# Mutating a minibinder against a YdhG-like protein

The target is a YdhG-like domain-containing protein from Rathayibacter.

Target sequence: MTRLDASATAHVDRMQHPRREQIERVREAVLSADARLIESVKWNAPSYAIGEHLVTLRLRPGDRVEVILHRGVAARPDAVAPELDDPDGRLDWRAPDRAVRTLDSGEDPAVLVPLVRQWLAAVAPE

Starting binder sequence: MTDEEREKRVLEAIDAVGTAMPLLSAKEQVELTMRYLRKLNSPRDAELFFELYGPQMDPSVLAEVVRRYREEQ

A model of the two together, with the target as the first chain:
């Protein structure tokens, strides 16, 4: 029926996060980027996997809503950052295989769909 | 300590650990988790930590944390 994972919904609800409605739309946007994604709770937040976990939300501390692009838990010293469309410099690259996209309060999560689609095309090609 | 107070301590540790995890390698995740388990300094708190957070961990990281935790006991 819904691709939203019930345990992830319960987890977010228990947080009583002030941006709960934005988070729900973030979860929907991420899932819509690729039908292969499976949502679960990892690292205290909703996380999305195609085999390995490639997208994970960061919802603490405070009222933050951040989308983390990453490649599981493996160290990848030779990784090269894929070229993603980011004309406004919104991605904070912490390593070639790990980036953070912070959402502003009230920002429409639909902006995430092309980003996540490009990321997954690069790191999880069909 | 009441059950409620124990759960609060453990949930606070889980929150602190989880904040950074997706940006860390497996080795770094093991080290961070061990740091917080040592701060809890209580086998009973550690048991609750594993019950609540273990399912949210990478399986290989969990296995190594459990191994190291048991070795330190």
């Amino acid at each position: 029926m819904t691709r939203l994972d019930a345990s992830a919904t319960a987890h977010v609800d228990r947080m009583q996060h002030p941006r709960r409605e934005q988070i729900e739309r973030v979860r929907e946007a991420v899932l819509s980027a690729d039908a292969r994604l499976i949502e679960s709770v990892k690292w205290n937040a909703p996380s999305y996997a195609i085999g390995e976990h490639l997208v994970t939300l960061r919802l603490r501390p405070g009222d933050r809503v951040e989308v983390i692009l990453h490649r599981g838990v493996a160290a990848r010293p030779d990784a090269v950052a894929p070229e993603l469309d980011d004309p406004d410099g919104r991605l904070d690259w912490r390593a070639p295989d790990r980036a953070v996209r912070t959402l502003d309060s009230g920002e429409d999560p639909a902006v995430l769909v092309p980003l996540v689609r490009q990321w997954l095309a690069a790191v999880a090609p069909e | 300590m009441t059950d409620e107070e124990r759960e609060k301590r453990v949930l606070e540790a889980i929150d602190a650990v989880g904040t950074a995890m997706p940006l860390l390698s497996a080795k770094e995740q093991v080290e961070l988790t061990m740091r917080y388990l040592r701060k809890l300094n209580s086998p009973r708190d550690a048991e609750l930590f594993f019950e609540l957070y273990g399912p949210q961990m990478d399986p290989s990281v969990l296995a190594e944390v459990v191994r190291r935790y048991r070795e330190e006991q």

All structures and changes in binding described here are computed predictions, not measurements.

1. The binder mutation D15L, in helix 1, is predicted to bind far worse than the starting design. D15 hydrogen-bonds to the target's N44 and forms a salt bridge with its R60. Leucine still rests against R60 but can make neither polar interaction. The backbone of binder I14 picks up a bond to N44, while binder Y53 and Q56 lose contact with target W43 and V41, respectively. This spot appears to need the carboxylate more than a hydrophobic surface, and D15 stays.

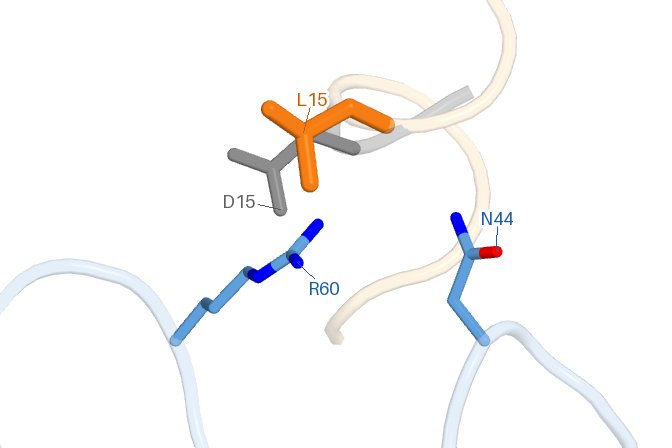
D15L is shown with the old side chain in gray, the new one in orange and target residues N44 and R60 in blue. Throughout, dashed lines are the polar contacts of just the one model drawn; the text goes by what most predictions agree on, which may be fewer bonds.

2. L24I, in the loop after the binder's first helix, is predicted to be harmless, leaving binding about the same. Leucine only grazes the target's R98, and isoleucine has no consistent contact with the target. There is probably little to gain or lose from exchanging similar side chains at the margin of the interface. The mutation is not carried forward.

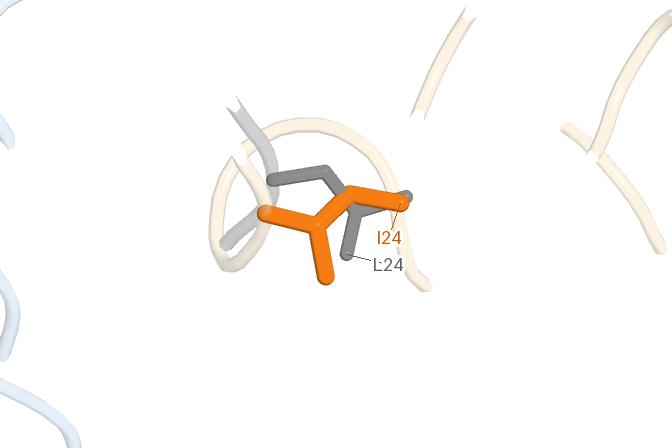
L24I is shown with no target residue near enough to draw.

3. Q56K, in binder helix 3, is predicted to be very damaging. Glutamine lies against the target's V41 and K42 and hydrogen-bonds to the backbone of N44, while its own backbone pairs with that of target W43. With lysine, the binder cannot be placed reliably, so its new contacts are unknown. One plausible reading is that lysine lacks the amide suited to this site and brings a positive charge close to K42.

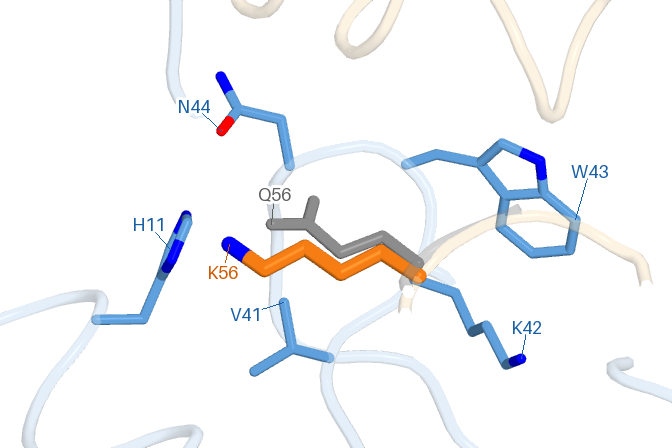
The Q56K variant is laid onto the earlier design's pose, with target H11, V41, K42, W43 and N44.

4. With D15F, the binder is predicted to bind much worse. The phenyl ring touches both N44 and R60 of the target, but the aspartate's hydrogen bond and salt bridge are gone. As with leucine, covering these polar side chains seems a poor substitute for bonding to them.

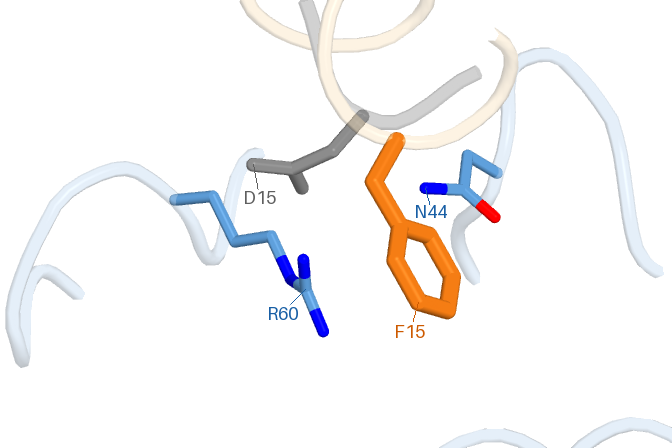
D15F is shown beside target N44 and R60.

5. D58Q, in the loop after binder helix 3, is predicted to be strongly harmful. Aspartate sits against the target's V73, and the longer glutamine also reaches target W43. Meanwhile, binder Q56 loses its backbone pairing with W43 and its contact with target V41. The extra reach may disturb this neighboring stretch, although the loss of negative charge could also matter.

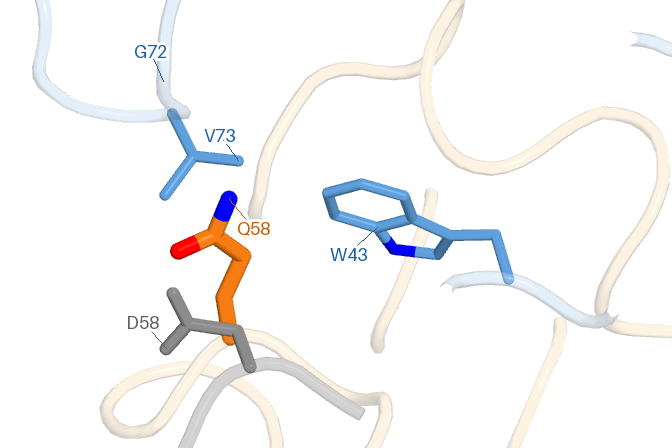
D58Q is shown with target W43, G72 and V73.

6. The D15P variant is predicted to bind worse. Proline only brushes the target's R60, with no salt bridge to it and no hydrogen bond to target N44, and it may also strain binder helix 1. Losing the polar interactions again seems costly, but the contacts do not explain why the penalty is smaller than for leucine or phenylalanine.

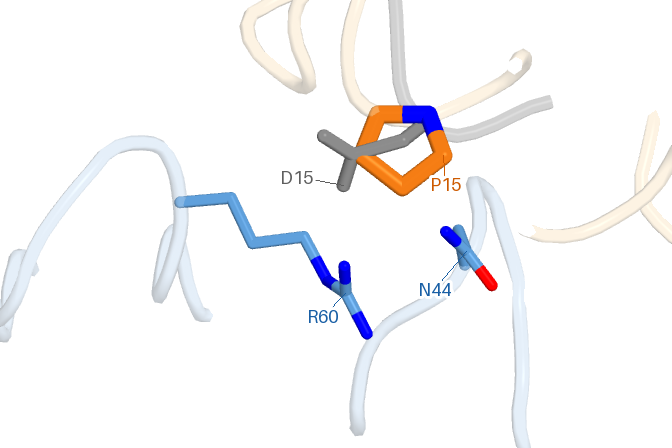
D15P appears alongside target N44 and R60.

7. T19A, in binder helix 1, is predicted to be advantageous, and this variant becomes the best design so far. Alanine keeps the backbone hydrogen bond that threonine makes to the target's R58 and also nestles against that residue. Further along the binder, the backbone of P22 gains a bond to target H70, and S25 meets target A75. Trimming a branched side chain to a small, helix-friendly one may let the whole segment settle more closely. Later variants carry A19.

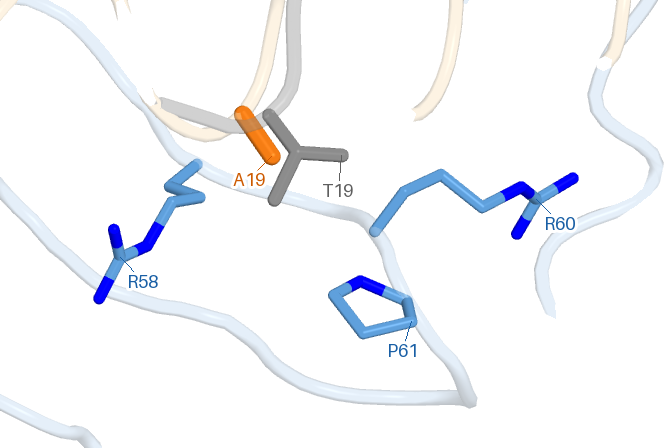
T19A is shown with target R58, R60 and P61.

8. Q29T, in binder helix 2, is predicted to be highly damaging relative to the best design so far. Glutamine makes only glancing contact with the target's W43 and V73, yet the threonine variant has no dependable placement on the target. Such light contacts do not explain so large an effect. Threonine's shorter reach or its weaker preference for helices could contribute.

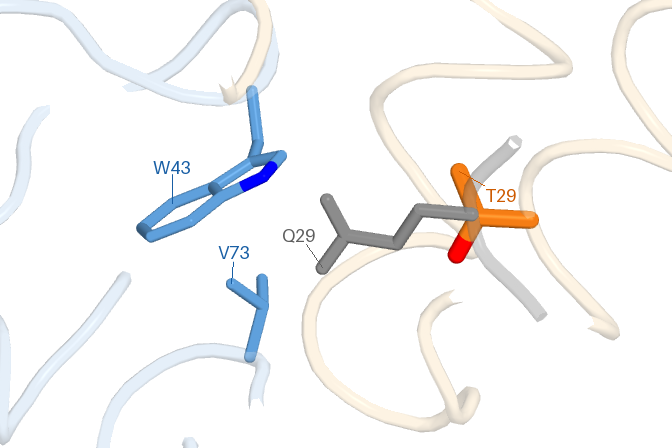
Q29T is shown near target W43 and V73.

9. A binder carrying D58W is predicted to bind far worse. Where aspartate touches only the target's V73, tryptophan spreads over W43 and G72 as well, and binder Q56 gains hydrogen bonding to W43. However, the contacts that arrived with T19A disappear: binder A19 against target R58, P22 with H70, and S25 with A75. Together with D58Q, this suggests that a larger, uncharged side chain here reaches W43 at the expense of the fit elsewhere.

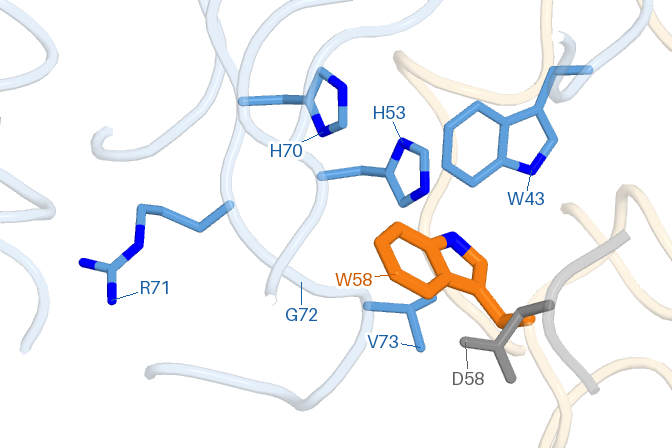
D58W is shown among target W43, H53, H70, R71, G72 and V73.

10. M21A, in binder helix 1, is predicted to be helpful. Alanine still touches the target's W43, as methionine does, and binder Q29 now forms a hydrogen bond to that tryptophan. Removing the long side chain may give W43 and Q29 room to line up, so the benefit could come through a neighbor of the mutated residue. The best design so far now carries both T19A and M21A.

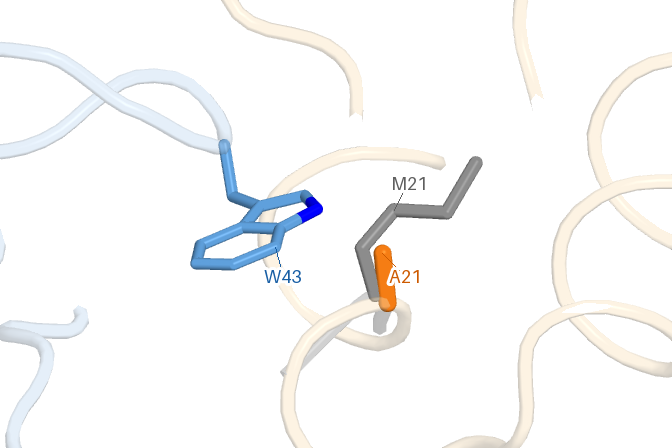
M21A is shown next to target W43.

11. I14W, also in binder helix 1, is predicted to be very harmful. In the best design so far, isoleucine leans on the target's N44. Tryptophan hydrogen-bonds to N44 and contacts target W43, and binder Q56 adds a bond to the W43 backbone. As with D58W, though, the contacts gained with T19A at target R58, H70 and A75 are lost. The bulky ring probably shifts the binder away from its closer fit.

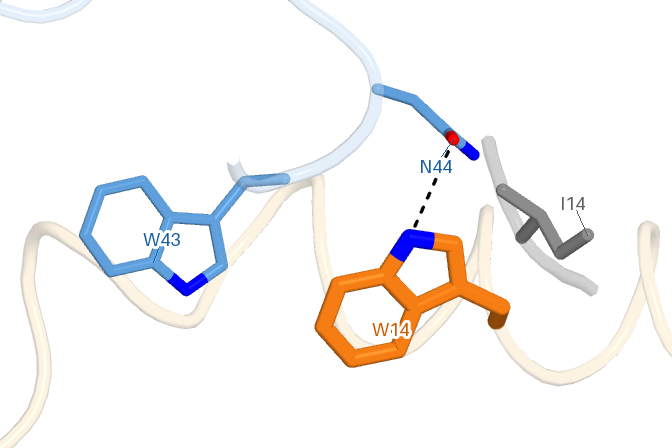
I14W is shown with target W43 and N44.

12. The binder with D15Y is predicted to bind much worse. At this stage, aspartate hydrogen-bonds to the target's N44 and lies against R60. Tyrosine touches both but, despite its hydroxyl, does not keep the bond. Binder S25 also parts from target A75, and hydrogen bonds are lost from binder Q29 to target W43 and from the backbone of binder M57 to target K42. The site appears to prefer a short, acidic side chain.

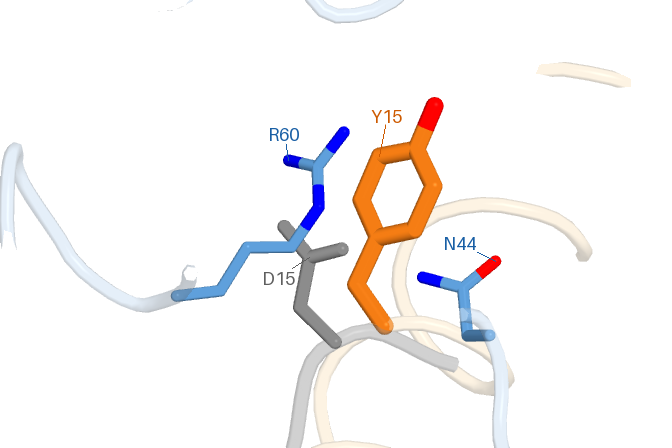
D15Y is drawn with target N44 and R60.

13. M57Y, in the loop after binder helix 3, is predicted to be severely damaging. Methionine bonds through its backbone to the target's K42, whereas tyrosine hardly meets that residue. Next door, binder Q56 trades its backbone pairing with target W43 for a side-chain bond to the W43 backbone, and binder Y53 gains contact with target N44. The ring may reposition the loop, which would explain how changing a side chain costs bonds made by the main chain.

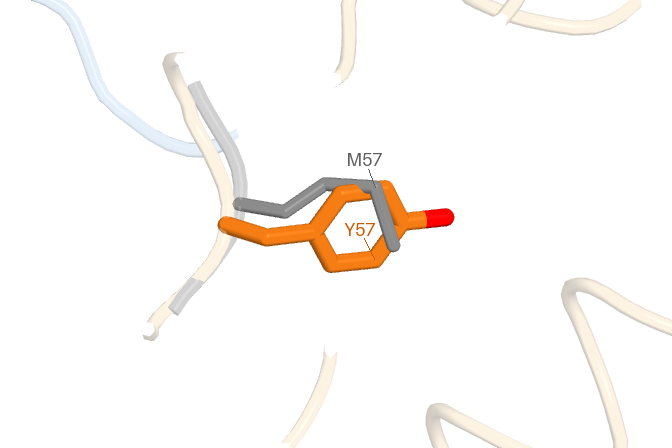
M57Y is shown without target residues, as none lies close enough to draw.

14. A21F is predicted to make the binder bind far worse. Phenylalanine touches the target's W43 just as alanine does, but contacts are lost along helix 1. Binder I14 no longer rests on target N44, nor A19 on R58, and P22 loses its backbone bond to target H70. With alanine favored over both methionine and phenylalanine, the space beside W43 seems best suited to a small side chain.

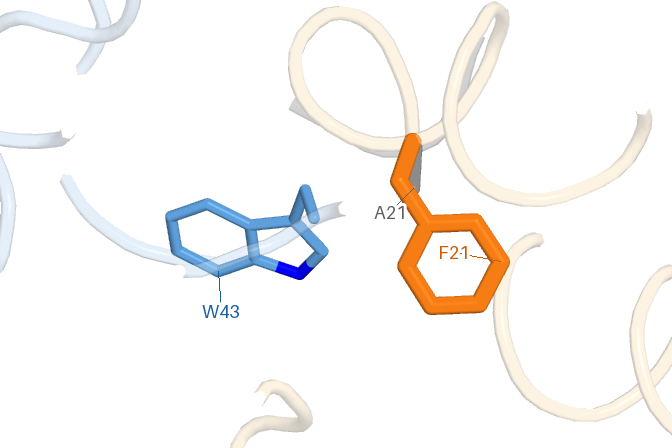
A21F is shown beside target W43.

15. L23Y, at the end of binder helix 1, is predicted to be harmful. Leucine sits on a patch formed by the target's I68, R94 and V100. Tyrosine keeps these contacts, touches and hydrogen-bonds to target R58, and adds a backbone bond to target R98, while binder A19 stops resting against R58. The ring may compete with A19 for that arginine, though the contacts alone do not clearly account for the decline.

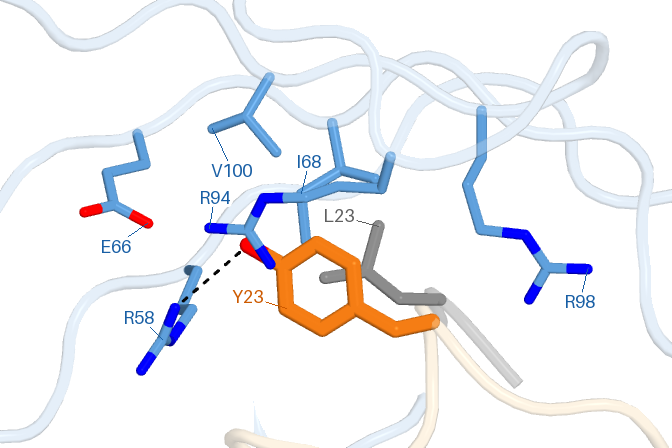
L23Y is shown with target R58, E66, I68, R94, R98 and V100.

16. The P22I variant, altered near the end of binder helix 1, is predicted to bind worse. Proline fits among the target's W43, T56, I68 and H70, with backbone hydrogen bonds to H70 and R98. Isoleucine touches the same pocket but loses those bonds. Its binder neighbors also shift: A19 rests on target R60 in place of R58, A21 leaves W43, and L23 exchanges R94 for R58. Proline's compact, rigid ring probably holds the backbone in a shape that suits this pocket.

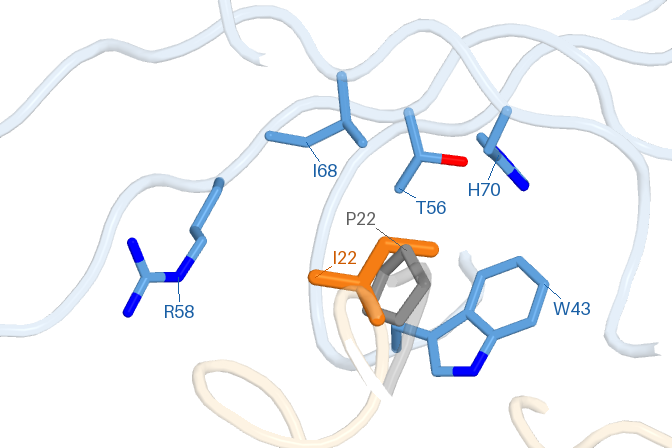
P22I is shown among target W43, T56, R58, I68 and H70.

The best design overall carries T19A and M21A. It is predicted to bind far better than the starting design, and its interface is modelled with confidence.

Final binder sequence: MTDEEREKRVLEAIDAVGAAAPLLSAKEQVELTMRYLRKLNSPRDAELFFELYGPQMDPSVLAEVVRRYREEQ

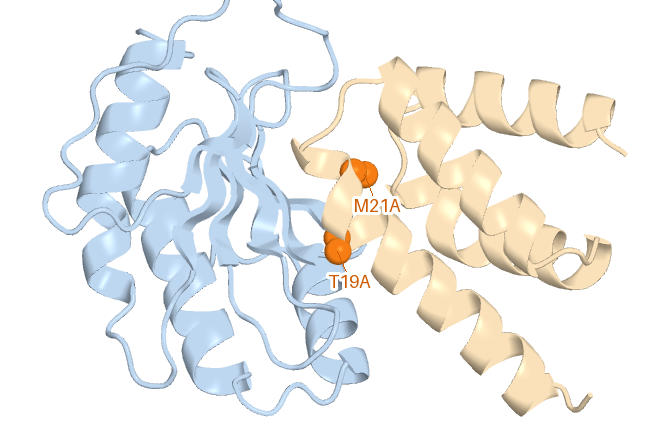
The whole final complex is shown with the target in pale blue, the binder in pale orange and the side chains changed by T19A and M21A as orange spheres.

For this target, the predictions favor a binder that fits closely around the target's W43 and keeps its backbone hydrogen bonds. On binder helix 1, they favor a short, acidic aspartate at 15 facing target N44 and R60, and small alanines at 19 and 21 beside target R58 and W43. Proline is preferred at 22, in the pocket lined by target W43, T56, I68 and H70. Medium-sized aliphatic side chains fare better than the aromatics tried at 14 and 23, with binder I14 against target N44 and L23 on target I68, R94 and V100.

Elsewhere on the binder, the predictions favor glutamine at 29 to bond with W43, and glutamine at 56 to engage the target from V41 to N44, with M57 and D58 retained beside it. Binder S25, A26, Y53 and P55 also contribute to the modelled interface, but their side-chain preferences are untested.

The changes to avoid are removing the carboxylate at binder position 15, putting threonine at 29 or lysine at 56, lengthening the side chain at 58, and adding aromatic bulk at 14, 15, 21, 23 or 57. Larger side chains often gain a local contact while others are lost across the interface, so a mutation is best judged by its predicted effect on the whole fit.